Biochemist: A phenylalanine at the end of a helix marks this site on NusB, a transcription antitermination protein from Parvularcula sp. Our partner for it is a 77-residue minibinder.

The target sequence is: MTPDPLQRRLTARLAAVQALYQMDASGAGIDSVVSEFRAHWIGADIDGDRFADADAGFFEDIVRGVVRLQMKIDPAIERRLVSRWTLSRLDATARAILRSGAYELIQHPSTPAAVIADQYVEIAKGFFGEGDEPKFINAALDGLARDIRADEFAGESARRT

The starting binder is: MKPSNIKEIARKIRKEKANVKIEEIDIVIEYIQSLIEKFEEEAERVKNSGNKKELFDLLIAIDILQQIIIELKKRRR

The two are predicted to dock like this:
């Protein structure tokens, strides 16, 4: 057993992105999707150690939090898209990644913005490979971080005045 | 099998899904499901070996394949 909290959080983030994709693409309800993922993901880990349960809690927090705060999250993302783009025009996986990242930026201030961005860009590179999507996602998450967590970047601005 | 090949296989199938004809959809879904089963078996083996990057790449590939199934099922109607 090799406990690596950052890697387990990456796996939970990936599951959350996929669950959000499934809800968006198939129209499935949140309770049904969360239950399916918990049963498959948690049940497959029969040794069921407490770390797997913690990962499931983080997964569920992201999925339900994105839905709960969607009216705040979606406008924040759209302010950082280029002028011709809306959320509906994005690839559904890219949209799920941005929604998850924005949620964490808002609701998990103890997680550094750079860590959030790095983890979701790694997920984007997994889905998209060498495409432009990971670069676009990185730029959008950086902009979101500066919008949502201005105090985390305040020293940079004050130092330059 | 190398983890980068697994993701590339899934991404290649995703690029080709638009070419699947309506009458072929069920056969292609069955094929993709069998590929997911193979990748899930490999993920269980890799989980025990502790190779976290290989495990992550397998999970990505499985997720891509599941997304393809969702899209194909929508077209089946």
């Amino acid at each position: 057993m090799t406990p690596d909290p950052l890697q387990r959080r990456l796996t939970a983030r990936l599951a959350a992105v996929q669950a959000l994709y499934q809800m968006d693409a198939s129209g499935a309800g949140i309770d049904s999707v969360v239950s399916e993922f918990r049963a498959h993901w948690i049940g497959a880990d029969i040794d069921g150690d407490r770390f797997a349960d913690a990962d499931a809690g983080f997964f569920e927090d992201i999925v339900r939090g994105v839905v709960r705060l969607q009216m705040k999250i979606d406008p924040a993302i759209e302010r950082r898209l280029v002028s011709r783009w809306t959320l509906s025009r994005l690839d559904a996986t890219a949209r799920a990644i941005l929604r998850s990242g924005a949620y964490e930026l808002i609701q998990h201030p103890s997680t550094p913005a750079a860590v959030i961005a790095d983890q979701y860009v790694e997920i984007a590179k997994g889905f998209f490979g060498e495409g432009d999507e990971p670069k676009f996602i990185n730029a959008a998450l950086d902009g979101l971080a500066r919008d949502i967590r201005a105090d985390e970047f305040a020293g940079e601005s004050a130092r330059r005045t | 099998m190398k983890p980068s090949n697994i993701k590339e296989i899934a991404r290649k199938i995703r690029k080709e899904k638009a070419n699947v004809k309506i009458e072929e959809i069920d056969i292609v879904i069955e094929y993709i499901q069998s590929l997911i089963e193979k990748f899930e078996e490999e993920a269980e083996r890799v989980k025990n070996s502790g190779n976290k990057k290989e495990l992550f790449d397998l999970l990505i590939a499985i997720d891509i394949l599941q997304q393809i199934i969702i899209e194909l099922k929508k077209r089946r109607r």

Structural biologist: Every structure and outcome here is a computed prediction, with no laboratory measurement behind it. The binder lays its third helix across that phenylalanine, target Phe127, and nearby Leu14, Gln18 and Tyr21. Each variant is compared with the parent sequence, the best design so far. Swaps are always in the binder, and the residues they touch are the target's.

Biochemist: Take Arg11Asp with Phe56Tyr. Arg11 hydrogen-bonds to the backbone of Lys125 and Gly126, while Phe56 rests on Leu10, Leu14, Glu122 and Ile123. How would you classify the predicted effect on affinity?

Structural biologist: Strongly affinity-reducing, with no reliable pose. Aspartate cannot donate arginine's hydrogen bonds, and tyrosine brings a hydroxyl into a largely greasy patch. Either could be responsible.

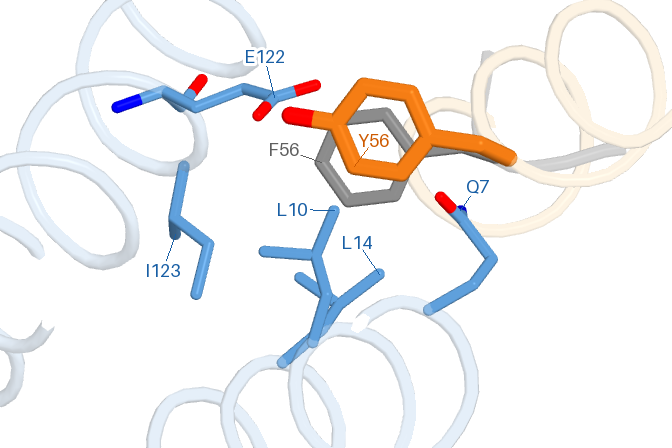
Phe56Tyr overlaid on the parent's pose near Leu10, Leu14 and Ile123, with the old side chain gray, the new one orange and target residues blue. Only one of the repeated predictions is pictured each time, with dashes for its possible hydrogen bonds; some don't hold up in repeat predictions, and the text doesn't count them.

Biochemist: Lys7 only grazes Gly126, and Lys17 has no steady partner. With Lys7Pro and Lys17Met, is the binder predicted to hold on differently?

Structural biologist: Yes, it holds on better, and this becomes the parent sequence. Neither new residue adds a contact, so the benefit may be indirect. Elsewhere, binder Arg11 trades its Lys125 bond for contact with Phe128, Gln67 reaches Phe127, and Lys52 forms a salt bridge with Asp4.

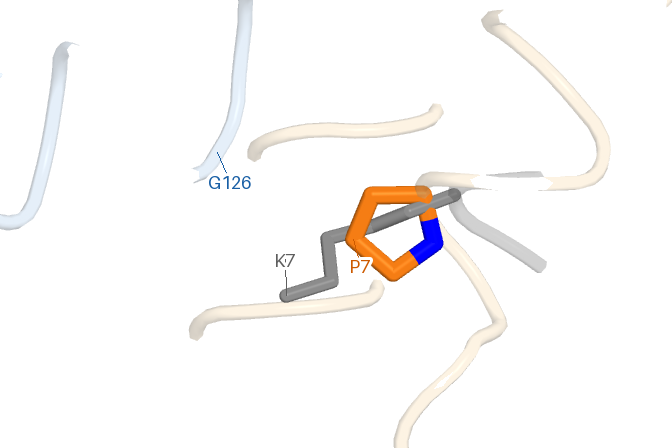
Lys7Pro beside target Gly126.

Biochemist: Arg11 now bonds to the Gly126 backbone and lies along Phe127 to Gly129; Glu71 hydrogen-bonds to Tyr21. Does Arg11Ser with Glu71Asp weaken or strengthen predicted binding?

Structural biologist: It weakens it greatly. Asp71 keeps the tyrosine bond, but Ser11 hardly reaches Phe127, and binder Arg14 loses its bond to that residue's backbone. Serine is probably too short to cover this helix end.

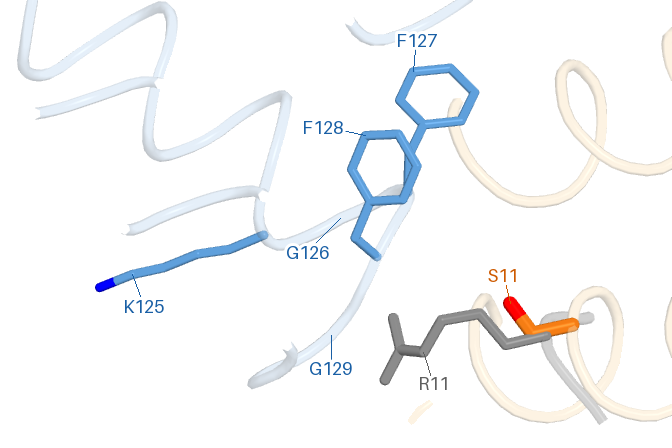
Arg11Ser near target Lys125 to Gly129.

Biochemist: Glu44 has no steady contact, and Asp63 lies against Gln18 and Phe127. Is Glu44Met with Asp63His expected to be deleterious?

Structural biologist: No, it is neutral, so the parent stays. Met44 finds no partner, while His63 adds Leu14 but loses a backbone hydrogen bond with Gln18. There seems to be room for a ring here.

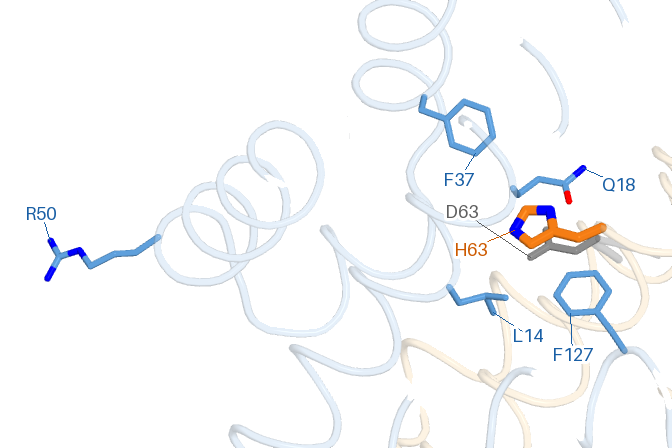
Asp63His among target Leu14, Gln18 and Phe127.

Biochemist: Arg14 bonds to the Phe127 backbone, and Gln67 bonds to Gln18 and Thr93. Where does the prediction place Arg14Phe with Gln67Leu?

Structural biologist: As sharply affinity-reducing, without a dependable pose. Neither replacement side chain can form those hydrogen bonds, a likely cause, though the two losses cannot be separated.

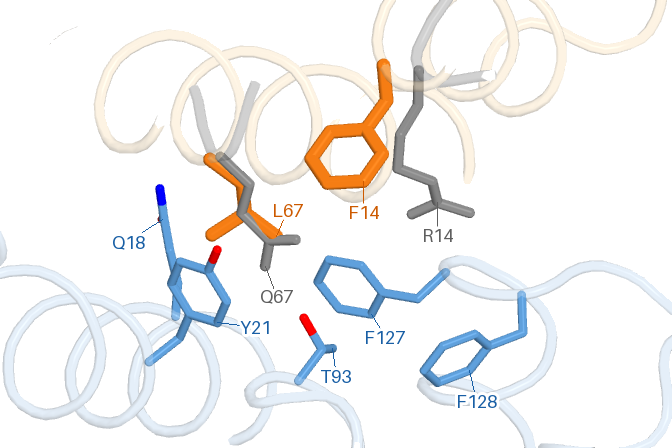
Gln67Leu and Arg14Phe near target Gln18, Thr93 and Phe127.

Biochemist: What about Arg11Gln with Gln67Glu, replacing the partners of Gly126 and of Gln18 and Thr93? Does the modelled hold change?

Structural biologist: Yes, it loses hold badly, and no pose is trustworthy. Glutamine lacks arginine's reach. Glutamate keeps the shape of Gln67 but exchanges a hydrogen-bond donor for a charge, which may suit that partly enclosed spot poorly.

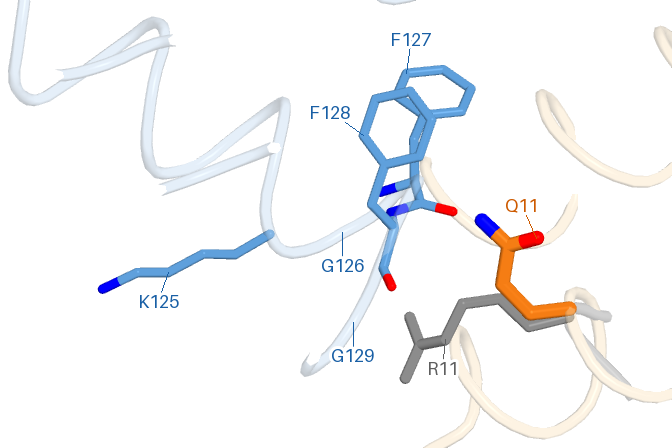
Arg11Gln overlaid on the parent's pose beside target Lys125 to Gly129.

Biochemist: Combine Asp63His and Gln67Leu, whose original residues both touch Gln18 and Phe127. Is computed binding weaker or stronger?

Structural biologist: Much weaker. His63 bonds to Gln18 and reaches Trp41, while Leu67 sits against Gln18 and Tyr21 without hydrogen bonds. Since His63 is tolerated alongside Met44, the missing glutamine amide is the likelier problem.

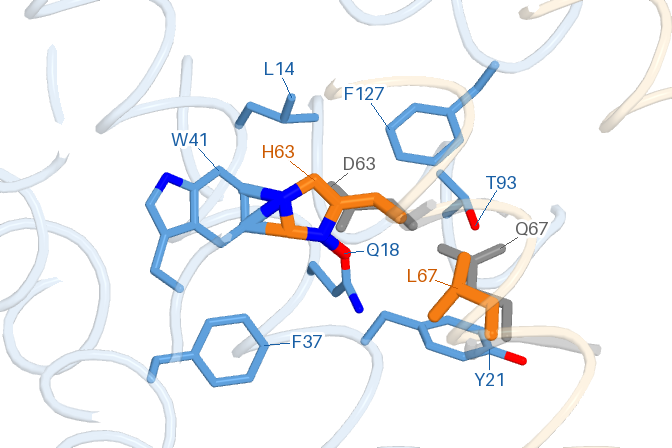
Asp63His and Gln67Leu around target Gln18, Tyr21 and Thr93.

Biochemist: Ile60 nestles against Leu14, Gly126 and Phe127, and Lys74 bonds to the Ala25 backbone. Is Ile60Ser with Lys74Ala predicted to do harm?

Structural biologist: Yes, a great deal, and the binder shifts position. Ser60 only brushes Leu14 and Gly126, and Ala74 loses touch with the target. Thinner central packing and a lost peripheral bond may both contribute.

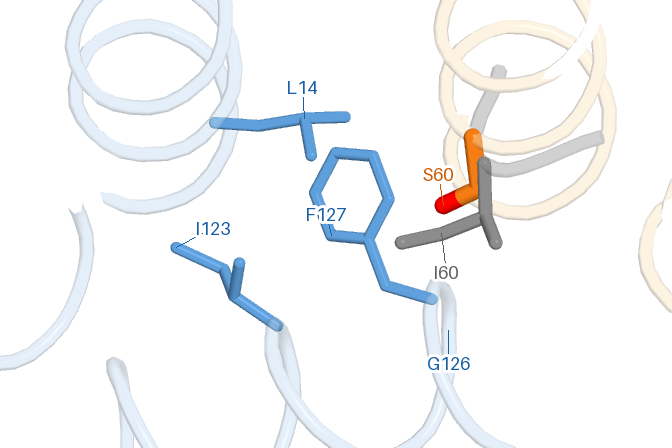
Ile60Ser near target Leu14, Gly126 and Phe127.

Biochemist: Leu59 skims Thr11 and Leu14, next to Ile60 on its Leu14 and Phe127 patch. How is Leu59Ile with Ile60Thr classified in the prediction?

Structural biologist: Affinity-reducing. Ile59 settles against Leu14 and Trp41, but Thr60 retains only Gly126. The lost hydrophobic contact may matter, though the swap at 59 could share the blame.

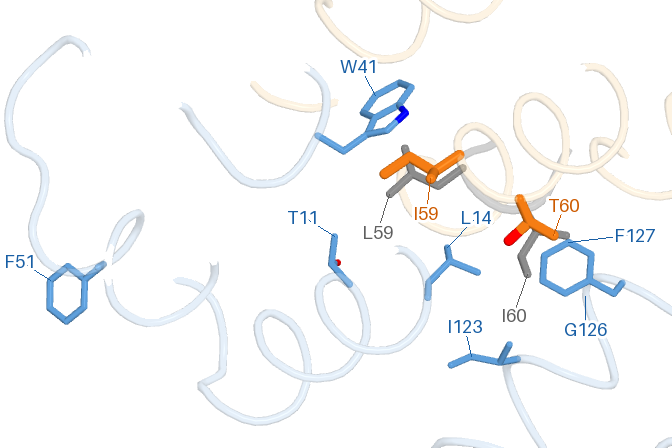
Ile60Thr and Leu59Ile near target Leu14, Trp41 and Phe127.

Biochemist: Consider Arg11Trp with Glu44Phe. Arg11 covers Gly126 to Gly129, and Glu44 has no regular partner. Is the hold expected to differ?

Structural biologist: Not really; same as before. Trp11 keeps the Gly126 backbone bond and the Gly129 contact, while Phe44 just grazes Ile46. This suggests that a large side chain with a hydrogen-bond donor can serve at 11, even without a charge.

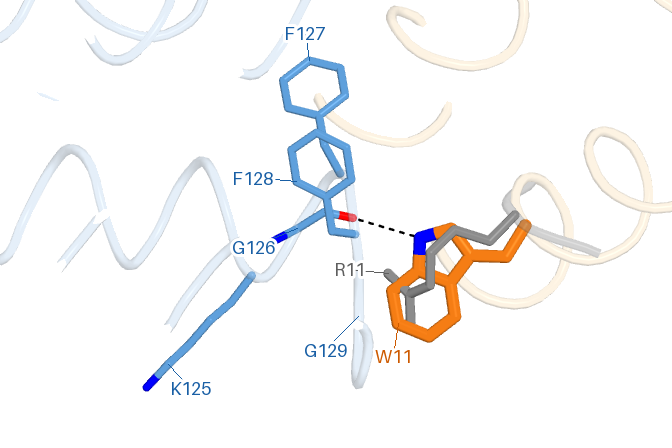
Arg11Trp beside target Gly126 and Gly129.

Biochemist: Lys52 pairs with Asp4 and leans on Gln7, while Leu59 lightly touches Thr11 and Leu14. Does Lys52Ser with Leu59Glu weaken or strengthen modelled binding?

Structural biologist: It weakens it severely, leaving no convincing pose. The salt bridge is no longer possible, but I suspect the larger cost is a carboxylate beside hydrophobic Leu14.

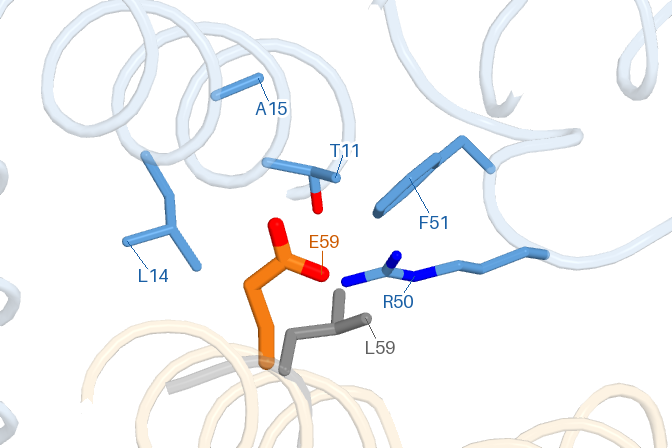
Leu59Glu overlaid on the parent's pose near target Thr11 and Leu14.

Biochemist: Ala61 makes no steady contact, and Asp63 meets Gln18 and Phe127. Is Ala61Gly with Asp63Phe deleterious in the prediction?

Structural biologist: No, it is advantageous, and both swaps join the parent sequence. Phe63 fits among Leu14, Gln18, Phe37 and Phe127, keeping the backbone bond with Gln18. Binder Leu59 closes onto Leu14, although Lys52 loses its salt bridge. The ring plausibly suits this hydrophobic hollow, but Gly61, which touches no target residue, could also contribute.

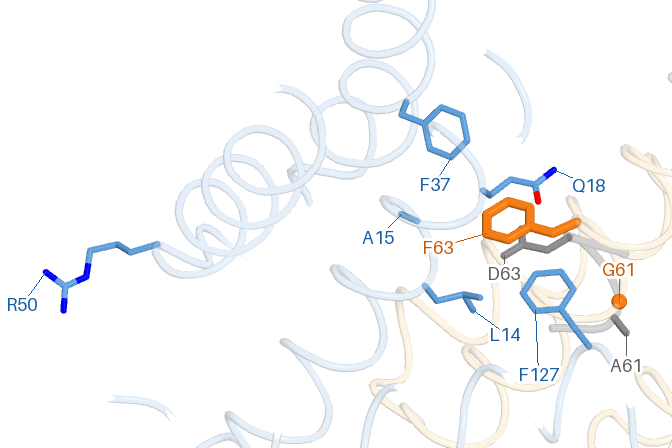
Asp63Phe and Ala61Gly with target Leu14, Gln18, Phe37 and Phe127.

Biochemist: Lys52 now rests on Gln7 near the like-charged Arg8, and Ile60 still meets Leu14, Gly126 and Phe127. What is the predicted class of Lys52Glu with Ile60Thr?

Structural biologist: Neutral. Glu52 touches Gln7 and Arg8, and Thr60 again keeps only Gly126. Removing the repulsion might offset the lost packing, or Phe63 may make threonine easier to tolerate.

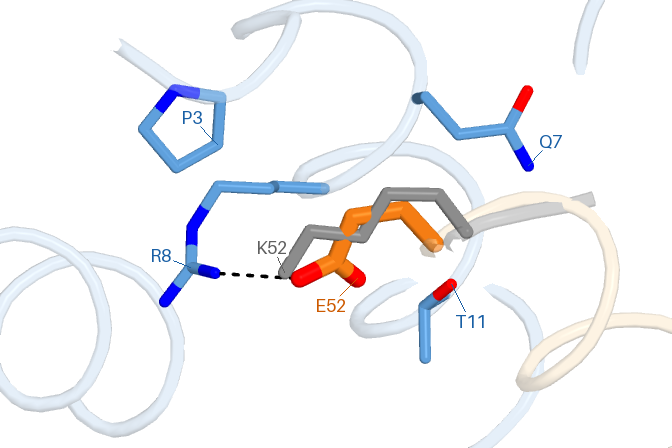
Lys52Glu near target Gln7 and Arg8.

Biochemist: Ile64 sits on Phe127, and Ile70 on Tyr21 and Ala25. Does Ile64Gln with Ile70Met alter the computed hold?

Structural biologist: Yes, it loses some hold, despite new contacts. Met70 extends to Gln22 and Ser26, and Gln64 bonds to the Phe127 backbone. However, binder Arg14 loses its bond there and Gln67 leaves the ring, so glutamine may be displacing better interactions.

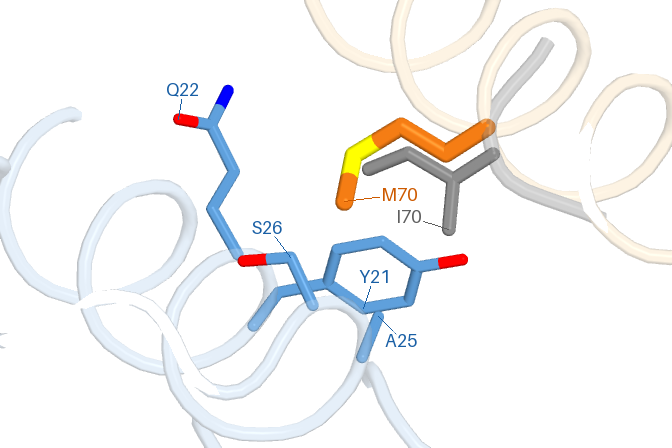
Ile70Met near target Tyr21, Gln22, Ala25 and Ser26.

Biochemist: Take Lys52Glu with Phe63Tyr, changing the lysine near Arg8 and the ring among Leu14, Phe37 and Phe127. Is predicted binding weaker or stronger?

Structural biologist: Neither; it's steady. Glu52 forms a salt bridge with Arg8, and Tyr63 keeps the ring's contacts and adds Ala15. The hydroxyl seems to fit, and the bridge may be too exposed to add much.

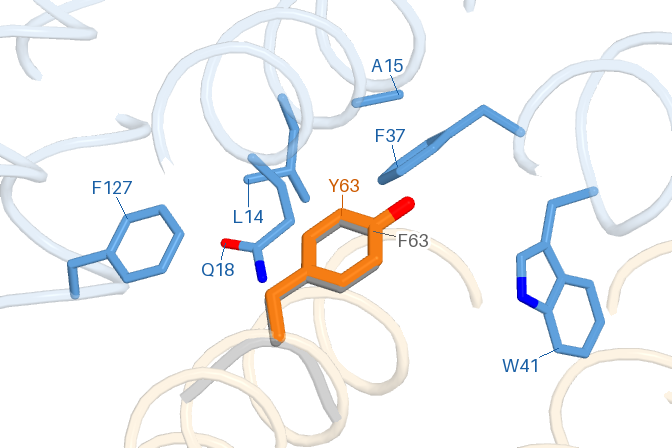
Phe63Tyr among target Leu14, Ala15, Phe37 and Phe127.

Biochemist: Lys47 brushes His40 and Ala44, and Glu71 bonds to Tyr21. Is Lys47Met with Glu71Tyr expected to hurt?

Structural biologist: No, it is neutral. Neither new residue keeps a steady contact, which suggests that these edge interactions, including the Tyr21 hydrogen bond, are dispensable.

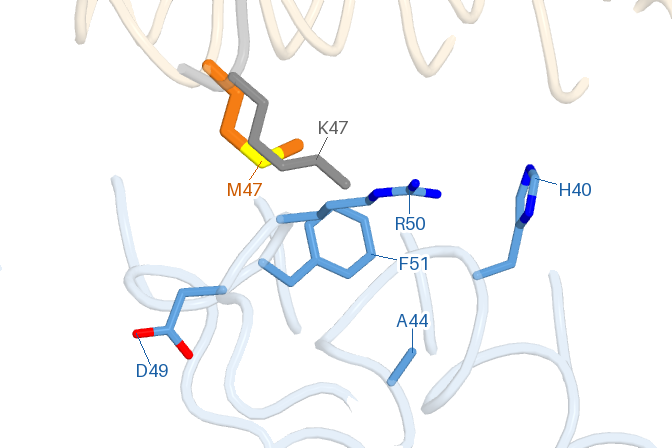
Lys47Met near target His40 and Ala44.

Biochemist: Arg11 bonds to Gly126, and both it and Ile64 lie against Phe127. How does the prediction classify Arg11Asp with Ile64Trp?

Structural biologist: Heavily affinity-reducing. Trp64 still touches Phe127, but Asp11 has no lasting contact, and binder Arg14 and Gln67 both lose Phe127. A short acid probably suits backbone carbonyls poorly, and the bulky tryptophan may also crowd its neighbors.

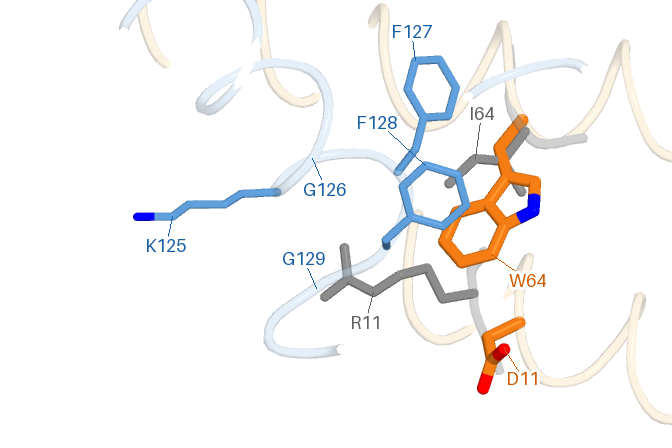
Arg11Asp and Ile64Trp beside target Gly126 and Phe127.

Biochemist: Asn48 touches Ile46, and Lys52 touches Gln7. Would Asn48Lys with Lys52Asp change the modelled hold?

Structural biologist: Not really. Lys48 loses Ile46, and Asp52 stays on Gln7 without bridging to Arg8. Charge at 52 appears to matter little.

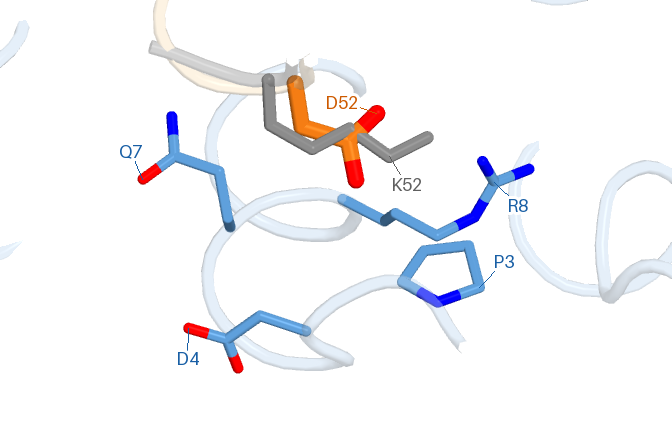
Lys52Asp near target Gln7 and Arg8.

Biochemist: Pair Lys52Ser with Phe63Ser, replacing the Gln7 contact and the ring that reaches Leu14 and Phe37. Does predicted binding weaken or strengthen?

Structural biologist: Neither; it stays about level. Ser52 keeps Gln7, and Ser63 keeps Gln18 and Phe127 but gives up Leu14 and Phe37. The contacts don't explain why that costs so little, and it cautions against crediting Phe63 alone for the earlier gain. Serine's tolerance at 52 also points to Leu59Glu as the damaging swap in their pairing.

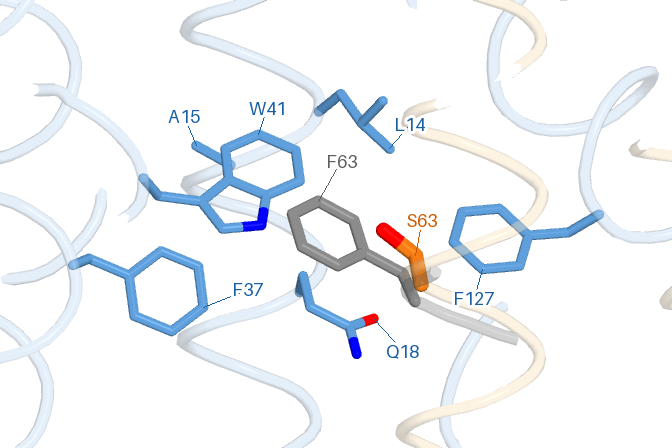
Phe63Ser near target Leu14, Gln18, Phe37 and Phe127.

Biochemist: Which design comes out best overall?

Structural biologist: The one carrying Lys7Pro, Lys17Met, Ala61Gly and Asp63Phe. It is predicted to bind far better than the starting design, with a confidently modelled interface.

Its sequence is: MKPSNIPEIARKIRKEMANVKIEEIDIVIEYIQSLIEKFEEEAERVKNSGNKKELFDLLIGIFILQQIIIELKKRRR

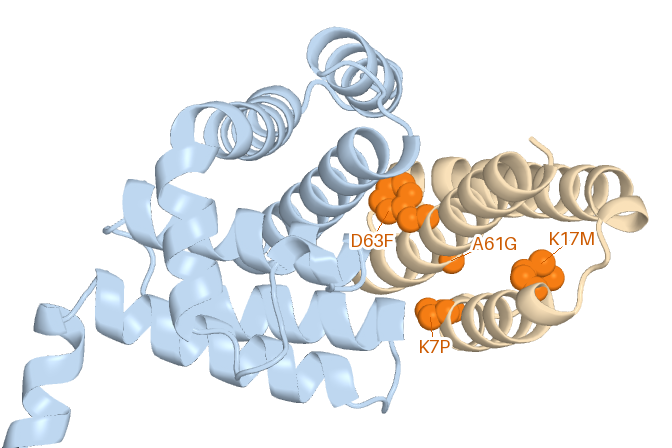
The final complex, with the target pale blue, the binder pale orange and side chains that differ from the start as orange spheres.

Biochemist: So what does this target want from a binder?

Structural biologist: The predictions favor hydrophobic packing over target Leu14 and Phe127, framed by hydrogen bonds. Binder Phe56, Leu59, Ile60 and Ile64 supply the packing. Position 63 accommodates phenylalanine or tyrosine, though a ring is not essential.

At the target's helix end around Gly126, they favor a large donor at binder position 11, arginine or tryptophan, with Arg14 bonded to the Phe127 backbone. Binder position 67 appears to need glutamine's amide for target Gln18 and Thr93. Binder positions 44, 47, 48, 52 and 71 are more forgiving.

With the caveat that every swap comes paired, the predictions argue against aspartate, serine or glutamine at 11, leucine or glutamate at 67, an acid at 59, serine at 60, and replacements at 64 that disturb the contacts around target Phe127.